Q: The target is the preprotein translocase subunit SecB from Caudoviricetes.

Target sequence: MTDNPYTSCDGLLDATELVDVRFYEVHALRDGTDGEPQWSIRVLTNQADTELQLRFRLELSGGGATYIADAAAVYVLNEAVEVPSDVVKEFAERVGIFAVFPYLRAALGNLANQLGLKRPVLPLLRRGMVRLTPDPSE

Starting binder sequence: FRKREGWMIEQVSVPAKNEEEAFRKAAKVFARYGIKEEDVELLEKYRLDGRKVFAFLPKKDHYVPN

Predicted complex (target, then binder):
């Protein structure tokens, strides 16, 4: 008998363990970039055997430099099963970003310090920032 | 279960003044993965620290190398 805990985000959370936060790239260049911060965030995922990786790549320019911080939260599942794509996406948005965010913040802070620059302001918590409630006008 | 190597690109988010500018920025990123502009769609938009932010995704699942 298999009840599949991998059909929901809450079930997945209960059936996995975060075992690592794995960096793929850390980069800084003191290039004199000024003005309003420019950035992009890429969300990528990988599943293999019992491993699920939720990867977040932040590229940010401003405050005198250009930075890259790219890391994944590595989860181990109880079983080697494929998690449905929609569940993986929800898990990345609700759980994965918060596991990875402190590491991205620390990496950028360390890079800025090494360059002798003020720590950049990080706009990484998408769901916790401005879009938590529906538009009331509808 | 045996899973393919590589990464599924789920989303690209960028700040921009409007959707057209945001799409131009995101499309450059997707192009690095061989994803054509016609295969990119807007997922959502929201505000963060007084700036508009736009999130885009590919219309179909797309895997990229490490």
């Amino acid at each position: 008998m298999t009840d599949n805990p991998y059909t929901s985000c809450d079930g997945l959370l209960d059936a996995t363990e975060l075992v690592d936060v794995r960096f793929y790239e850390v980069h800084a260049l003191r290039d004199g970039t000024d003005g309003e911060p420019q950035w992009s965030i890429r969300v990528l995922t990988n599943q293999a055997d019992t491993e699920l990786q939720l990867r977040f790549r932040l590229e940010l320019s401003g405050g005198g430099a250009t930075y890259i911080a790219d890391a994944a939260a590595v989860y181990v599942l109880n079983e080697a099963v494929e998690v449905p794509s929609d569940v993986v996406k929800e898990f990345a948005e609700r759980v994965g970003i918060f596991a990875v965010f402190p590491y991205l913040r620390a990496a950028l802070g360390n890079l800025a310090n090494q360059l002798g620059l003020k720590r950049p302001v990080l706009p990484l918590l998408r769901r916790g920032m401005v879009r938590l409630t529906p538009d009331p006008s509808e | 279960f045996r899973k393919r190597e590589g990464w599924m690109i789920e989303q690209v988010s960028v700040p921009a003044k409007n959707e057209e500018e945001a799409f131009r920025k995101a499309a450059k990123v997707f192009a690095r993965y061989g994803i054509k502009e016609e295969d990119v769609e807007l997922l959502e938009k929201y505000r963060l620290d007084g700036r508009k932010v736009f999130a885009f995704l590919p219309k179909k699942d797309h895997y990229v190398p490490n």

A: All structures and effects here come from comparing computer predictions of the complex, not from measurements.

Q: The first mutant is E44Q+L48Y, in the binder's second strand. E44 forms a salt bridge with target R131, and L48 rests against target W39, P123 and M129. What happens?

A: Predicted affinity falls sharply, so the starting binder remains the best design so far. The mutant has no reliable placement on the target. Tyrosine may be too bulky here, but its effect cannot be separated from the lost charge.

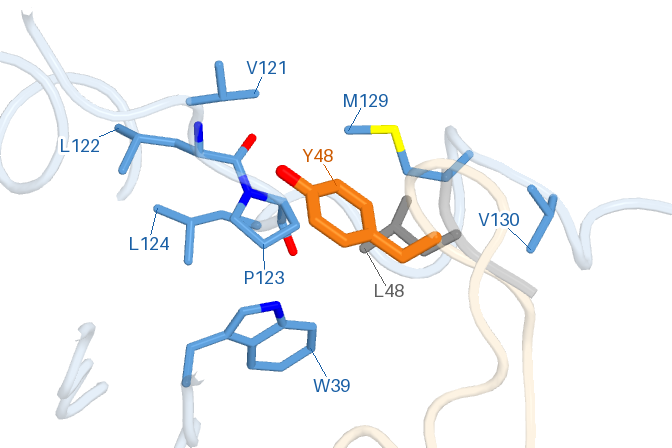
L48Y is laid onto the earlier pose near target W39, P123 and M129, with the old side chain gray, the new one orange and target residues blue. These views use one predicted model apiece and draw its polar contacts as dashes; the text counts only contacts that most of the models share.

Q: What about D49K, where a binder loop just grazes target P123?

A: This mutation is expected to hurt badly and is dropped. No dependable bound arrangement emerges, which suggests that the loop needs aspartate's short side chain or negative charge.

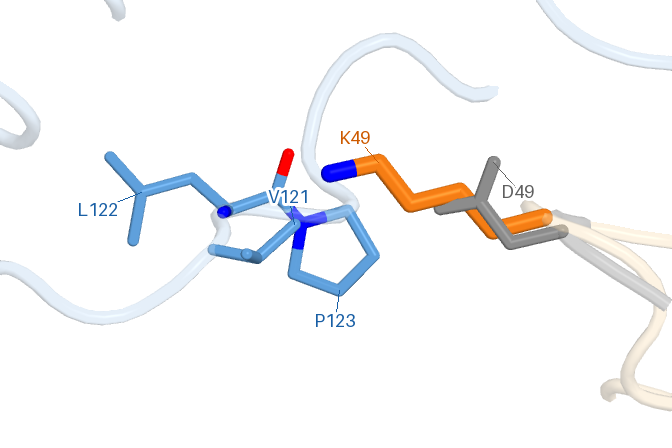
D49K is overlaid on the earlier pose beside target V121, L122 and P123.

Q: In the binder's first strand, S13 pairs its backbone with target I41, while V29 in the helix touches target R42. How does S13I+V29I fare?

A: The modelled interface improves, making this the best design so far. Binder I13 keeps the backbone hydrogen bond and adds packing against target W39 and I41, while I29 still meets target R42. The added nonpolar contact is a plausible cause, though either mutation could contribute.

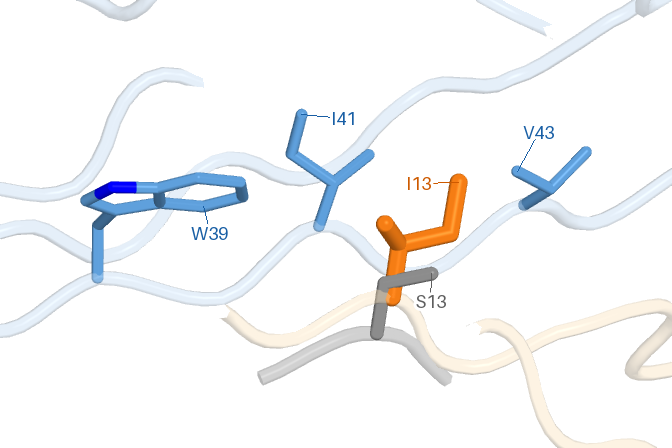
S13I is shown with target W39, I41 and V43.

Q: And M8S+E44Y? Binder M8, in the first strand, pairs with the backbone of target T45, and E44 has no consistent partner in this design.

A: Predicted affinity is about level, and neither mutation is kept. S8 retains the backbone bond, which needs no particular side chain, and Y44 lies against target R131 without evident benefit.

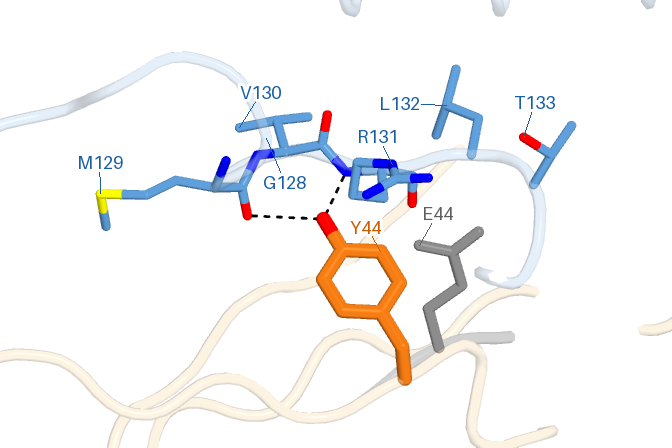
E44Y appears beside the target stretch from G128 to T133.

Q: Binder V12 in the first strand only brushes target I41 and R42, and V53 in the third contacts target W39. What does V12Q+V53Y do?

A: Predicted affinity decreases steeply, and both valines stay. The mutant cannot be placed with confidence. Larger side chains may disturb the binder's sheet or its fit, but no contacts are available to confirm that.

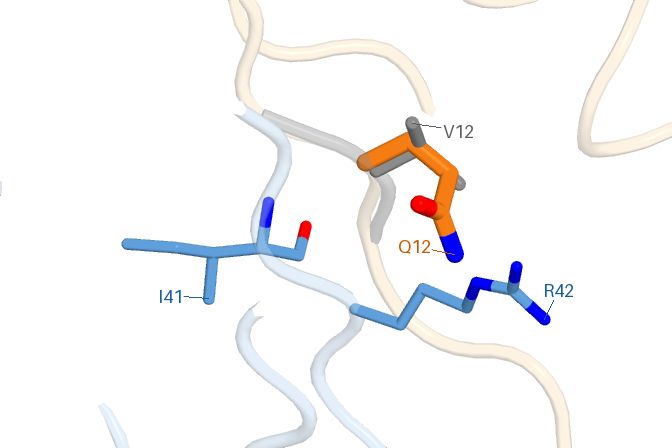
V12Q is superimposed on the earlier pose near target I41 and R42.

Q: How about Y33Q+Y46L? The binder's helix residue Y33 hydrogen-bonds to target R42, and Y46 in its second strand touches target L132.

A: The modelled interface deteriorates, so the tyrosines remain. Q33 hardly reaches target R42, L46 still meets target L132, and binder E44 now sits near the like-charged target E93. The lost hydrogen bond and that repulsion may both matter.

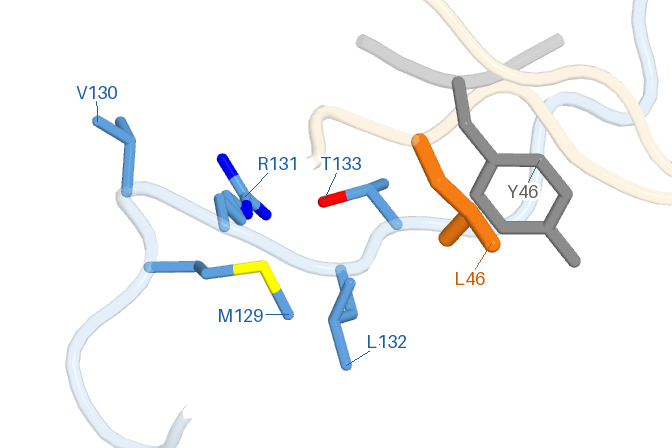
Y46L is shown near target M129, R131 and L132.

Q: Binder D49 now hydrogen-bonds to the backbone of target L124, while V12 still skims target I41 and R42. What comes of V12F+D49M?

A: The pair is expected to hurt greatly and is discarded. F12 leans on target R42, and M49 contacts target L124 and M129 without the hydrogen bond. Together with D49K, this suggests that aspartate is hard to replace, although the bulky phenylalanine may share the blame.

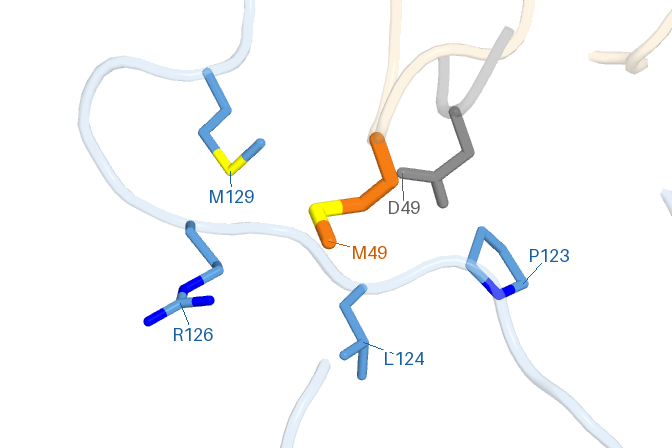
D49M is drawn with target P123, L124, R126 and M129.

Q: In the binder's first strand, E10 pairs with the backbone of target V43, lies along V43, L44 and T45, and hydrogen-bonds to T45. Binder E44 lacks a steady contact. What about E10A+E44D?

A: Predicted affinity hardly moves, and the pair is not carried forward. A10 keeps only the contacts with target V43, while binder D44 and R4 form salt bridges with target R131 and E82, respectively. Gains may be offsetting losses.

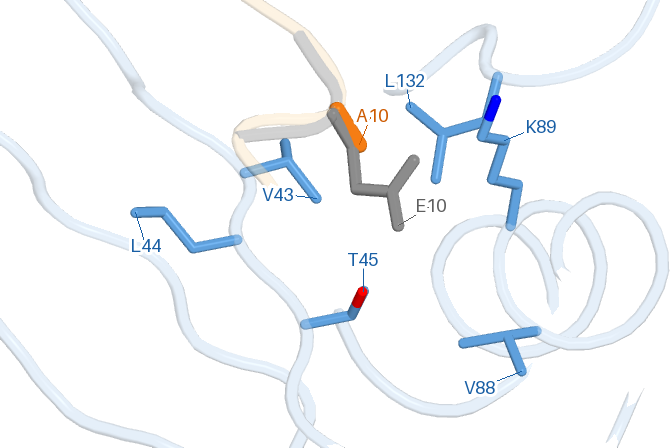
E10A is shown facing target V43, L44 and T45.

Q: What happens with M8K+I9V? In the first strand, binder M8 bonds to the backbone of target T45, and I9 lightly touches target V43 and L44.

A: Predicted affinity rises, and this mutant becomes the best design so far. K8 keeps the backbone pairing and adds a hydrogen bond to target S85, despite the nearby positive charge of target K89. Binder V9 remains marginal, and R4 gains a salt bridge to target E51. The new polar contacts may explain the rise, but neither mutation is tested alone.

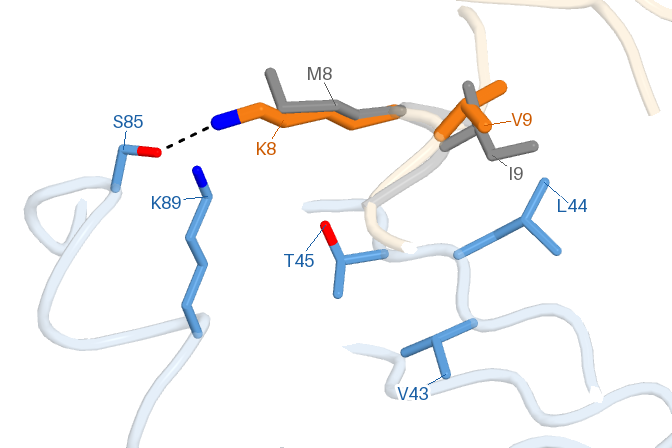
M8K+I9V is shown with target V43, L44, T45, S85 and K89.

Q: Binder E10 now reaches target K89 as well as V43 through T45, and L43 in the binder's second strand has no regular partner. How does E10T+L43V do?

A: Predicted affinity decreases, so both are dropped. T10 still bonds to the backbone of target V43 but loses the hydrogen bond to T45 and the contacts with L44 and K89. Those losses may outweigh new contacts from binder K45 and R47 to target L132, though the neutral mutant containing E10A makes this uncertain.

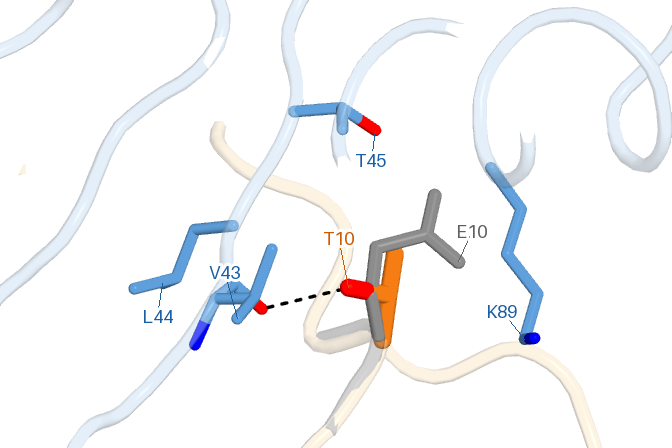
E10T appears alongside target V43, L44, T45 and K89.

Q: And E10I+E44D, with binder E10 making those same contacts and E44 currently salt-bridged to target R131?

A: This combination is expected to hurt and is set aside. I10 covers target V43 through T45 but neither hydrogen-bonds to T45 nor reaches K89, and binder D44 has no lasting contact. Losing polar interactions at both positions is a likely cause.

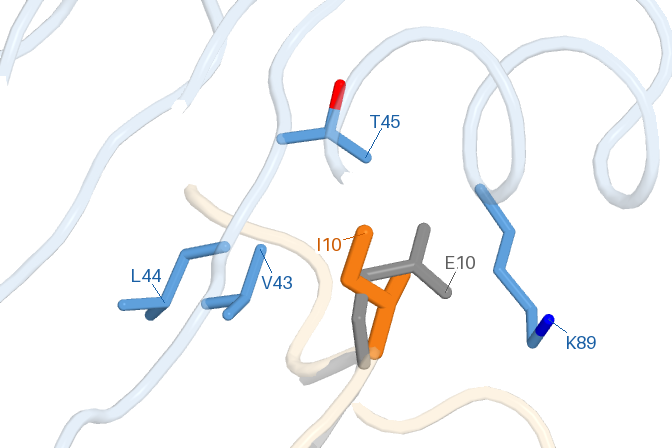
E10I is drawn against target V43, L44, T45 and K89.

Q: Binder Q11, in the first strand, touches target V43 and pairs with its backbone. What does Q11A do?

A: Predicted affinity increases, and A11 joins the best design so far. Alanine preserves both interactions, while binder F1 gains contacts with target V81 and E82, and binder L43 with target T133. The smaller side chain may let the binder settle more closely.

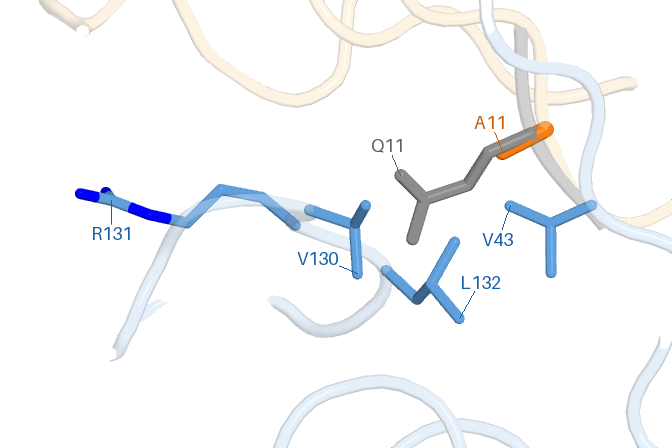
Q11A is shown near target V43, V130, R131 and L132.

Q: What about L48Q+L57D? Binder L48 sits among target W39, P123, R126 and M129, while L57 in the third strand scarcely meets target K89 and L132.

A: The modelled interface is about as good as before, and the leucines stay. Q48 touches target M129 and hydrogen-bonds to the backbone of target L124, while D57 forms a salt bridge with target K89. These polar gains may compensate for lost packing.

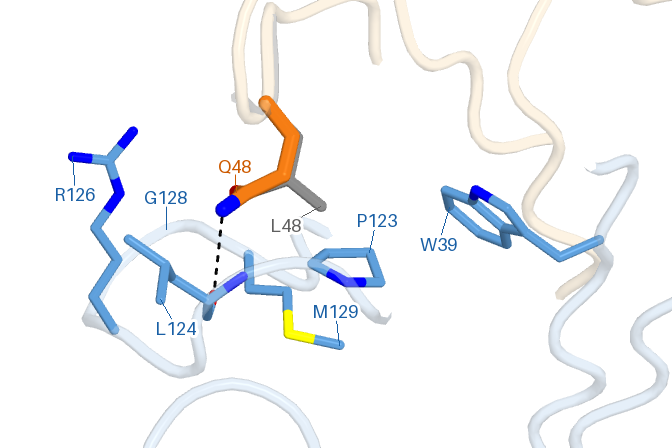
L48Q appears among target W39, P123, L124, R126 and M129.

Q: Binder P15, in the first strand, rests on target W39. How does P15Y turn out?

A: The modelled interface deteriorates severely, so proline is retained. Y15 still touches target W39 and even adds a backbone hydrogen bond to it, but binder V14 loses target S40, L43 loses target P134, and E44 loses its salt bridge to target R131. Proline's compact, rigid shape may keep the wider interface aligned.

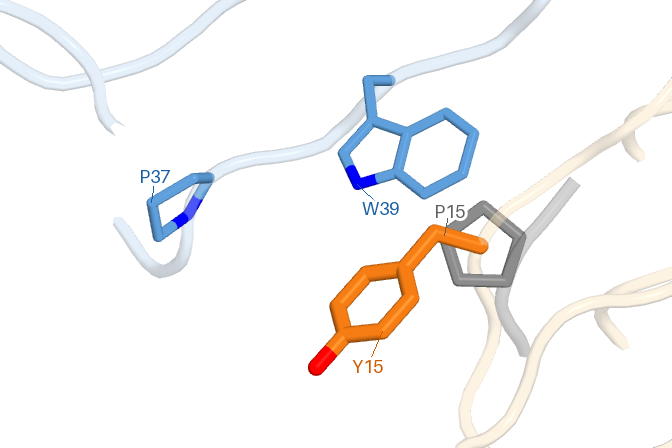
P15Y is shown beside target P37 and W39.

Q: K3 in the binder's opening loop contacts target A48, and binder L43 now lies along target R131 through P134. What follows from K3R+L43F?

A: Predicted affinity is essentially unchanged, and neither is adopted. R3 trades its contact for a salt bridge with target E82. F43 covers the same residues as leucine, so the ring seems to add little.

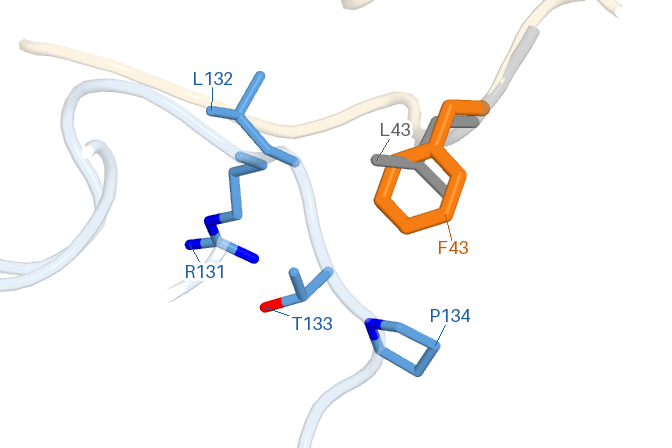
L43F is drawn with target R131, L132, T133 and P134.

Q: And F1I+V12M? Binder F1, at the start of that loop, spreads over target Q47, A48, D49, V81 and E82, while V12 just skims target I41.

A: Predicted affinity falls, and the mutant is rejected. I1 retains only a faint contact with target E82, and M12 meets target R42. Losing the ring's broad surface probably matters, though every mutant enlarging binder V12 has also fared worse.

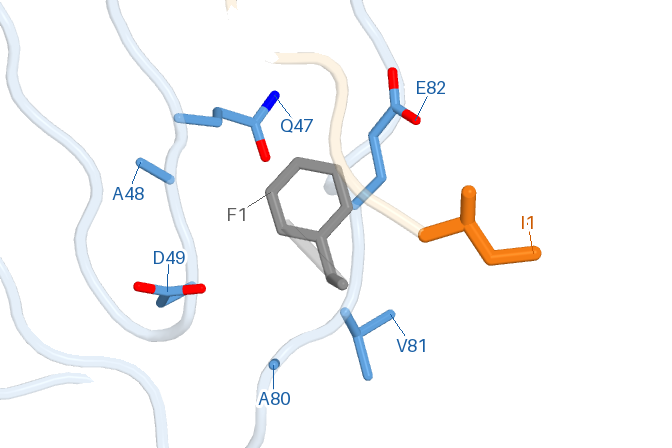
F1I is shown near target Q47, A48, D49, V81 and E82.

Q: What about E10L+I13S? Binder E10 contacts target V43 through T45 and K89, and I13 touches target W39 and V130 while pairing with I41.

A: These mutations are expected to hurt, so E10 and I13 stay. L10 keeps the packing and adds target L132 but loses the hydrogen bond to target T45. Binder S13 keeps only its backbone bond. That fits a role for isoleucine's nonpolar surface, without isolating it.

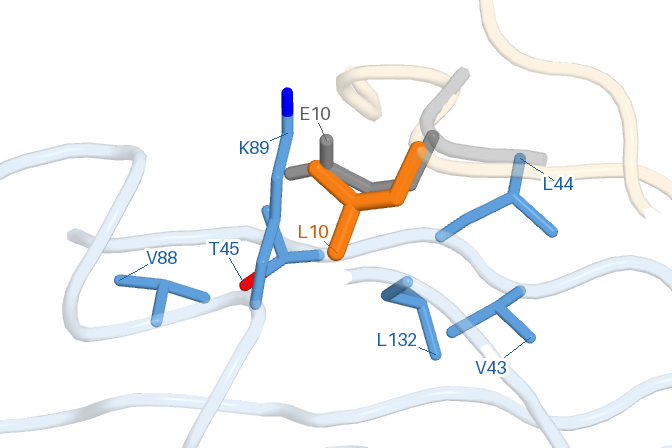
E10L appears with target V43, L44, T45, K89 and L132.

Q: How does F1Y+E10S fare? Binder F1 again starts on the target patch around A48 and V81, and E10 on target V43 through T45 and K89.

A: Predicted affinity decreases, and neither mutation is kept. Y1 preserves the ring's contacts and adds target A80, whereas S10 holds only target V43. The contacts point toward serine, but alanine was tolerated there in another pairing, so a cost from tyrosine remains possible.

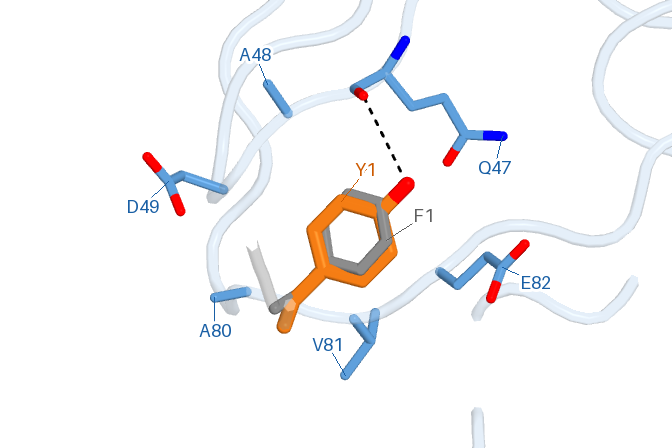
F1Y is drawn beside target Q47 through D49 and A80 through E82.

Q: Which design is best overall?

A: It carries M8K+I9V+Q11A+S13I+V29I. Its predicted affinity is far above that of the starting binder, and its interface is modelled with confidence.

Final binder sequence: FRKREGWKVEAVIVPAKNEEEAFRKAAKIFARYGIKEEDVELLEKYRLDGRKVFAFLPKKDHYVPN

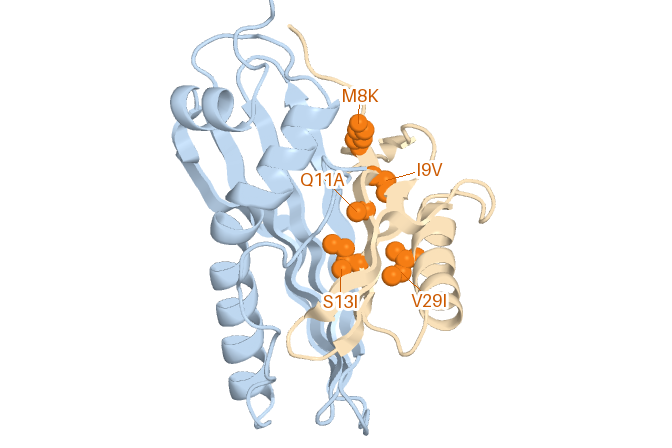
The whole complex shows the target in pale blue and the binder in pale orange, with side chains that differ from the start as orange spheres.

Q: What does this target want from a binder?

A: The predictions favor a strand that pairs its backbone with target T45, V43 and I41 through binder positions 8, 10, 11 and 13. Alanine is preferred to glutamine at 11. Lysine at 8, glutamate at 10 and isoleucine at 13 also look favorable, although that evidence comes from paired mutations.

Around this strand, the best model places binder I13, P15, L48 and V53 against target W39, and binder I29 and Y33 against target R42. The binder's aromatic F1 covers the patch at target A48 and V81, while its W7, never varied, spans target Y24, L44 through N46, Q53 and R55. Binder L43, E44 and Y46 gather at target R131, and binder D49 hydrogen-bonds to the backbone of target L124.

The predictions argue most clearly against tyrosine at binder position 15 and lysine at 49. Less directly, they disfavor enlarging binder V12, putting tyrosine at 48 or 53, and removing the rings at 1 or 33. They favor preserving the overall fit, since an extra local contact can accompany a much poorer modelled interface.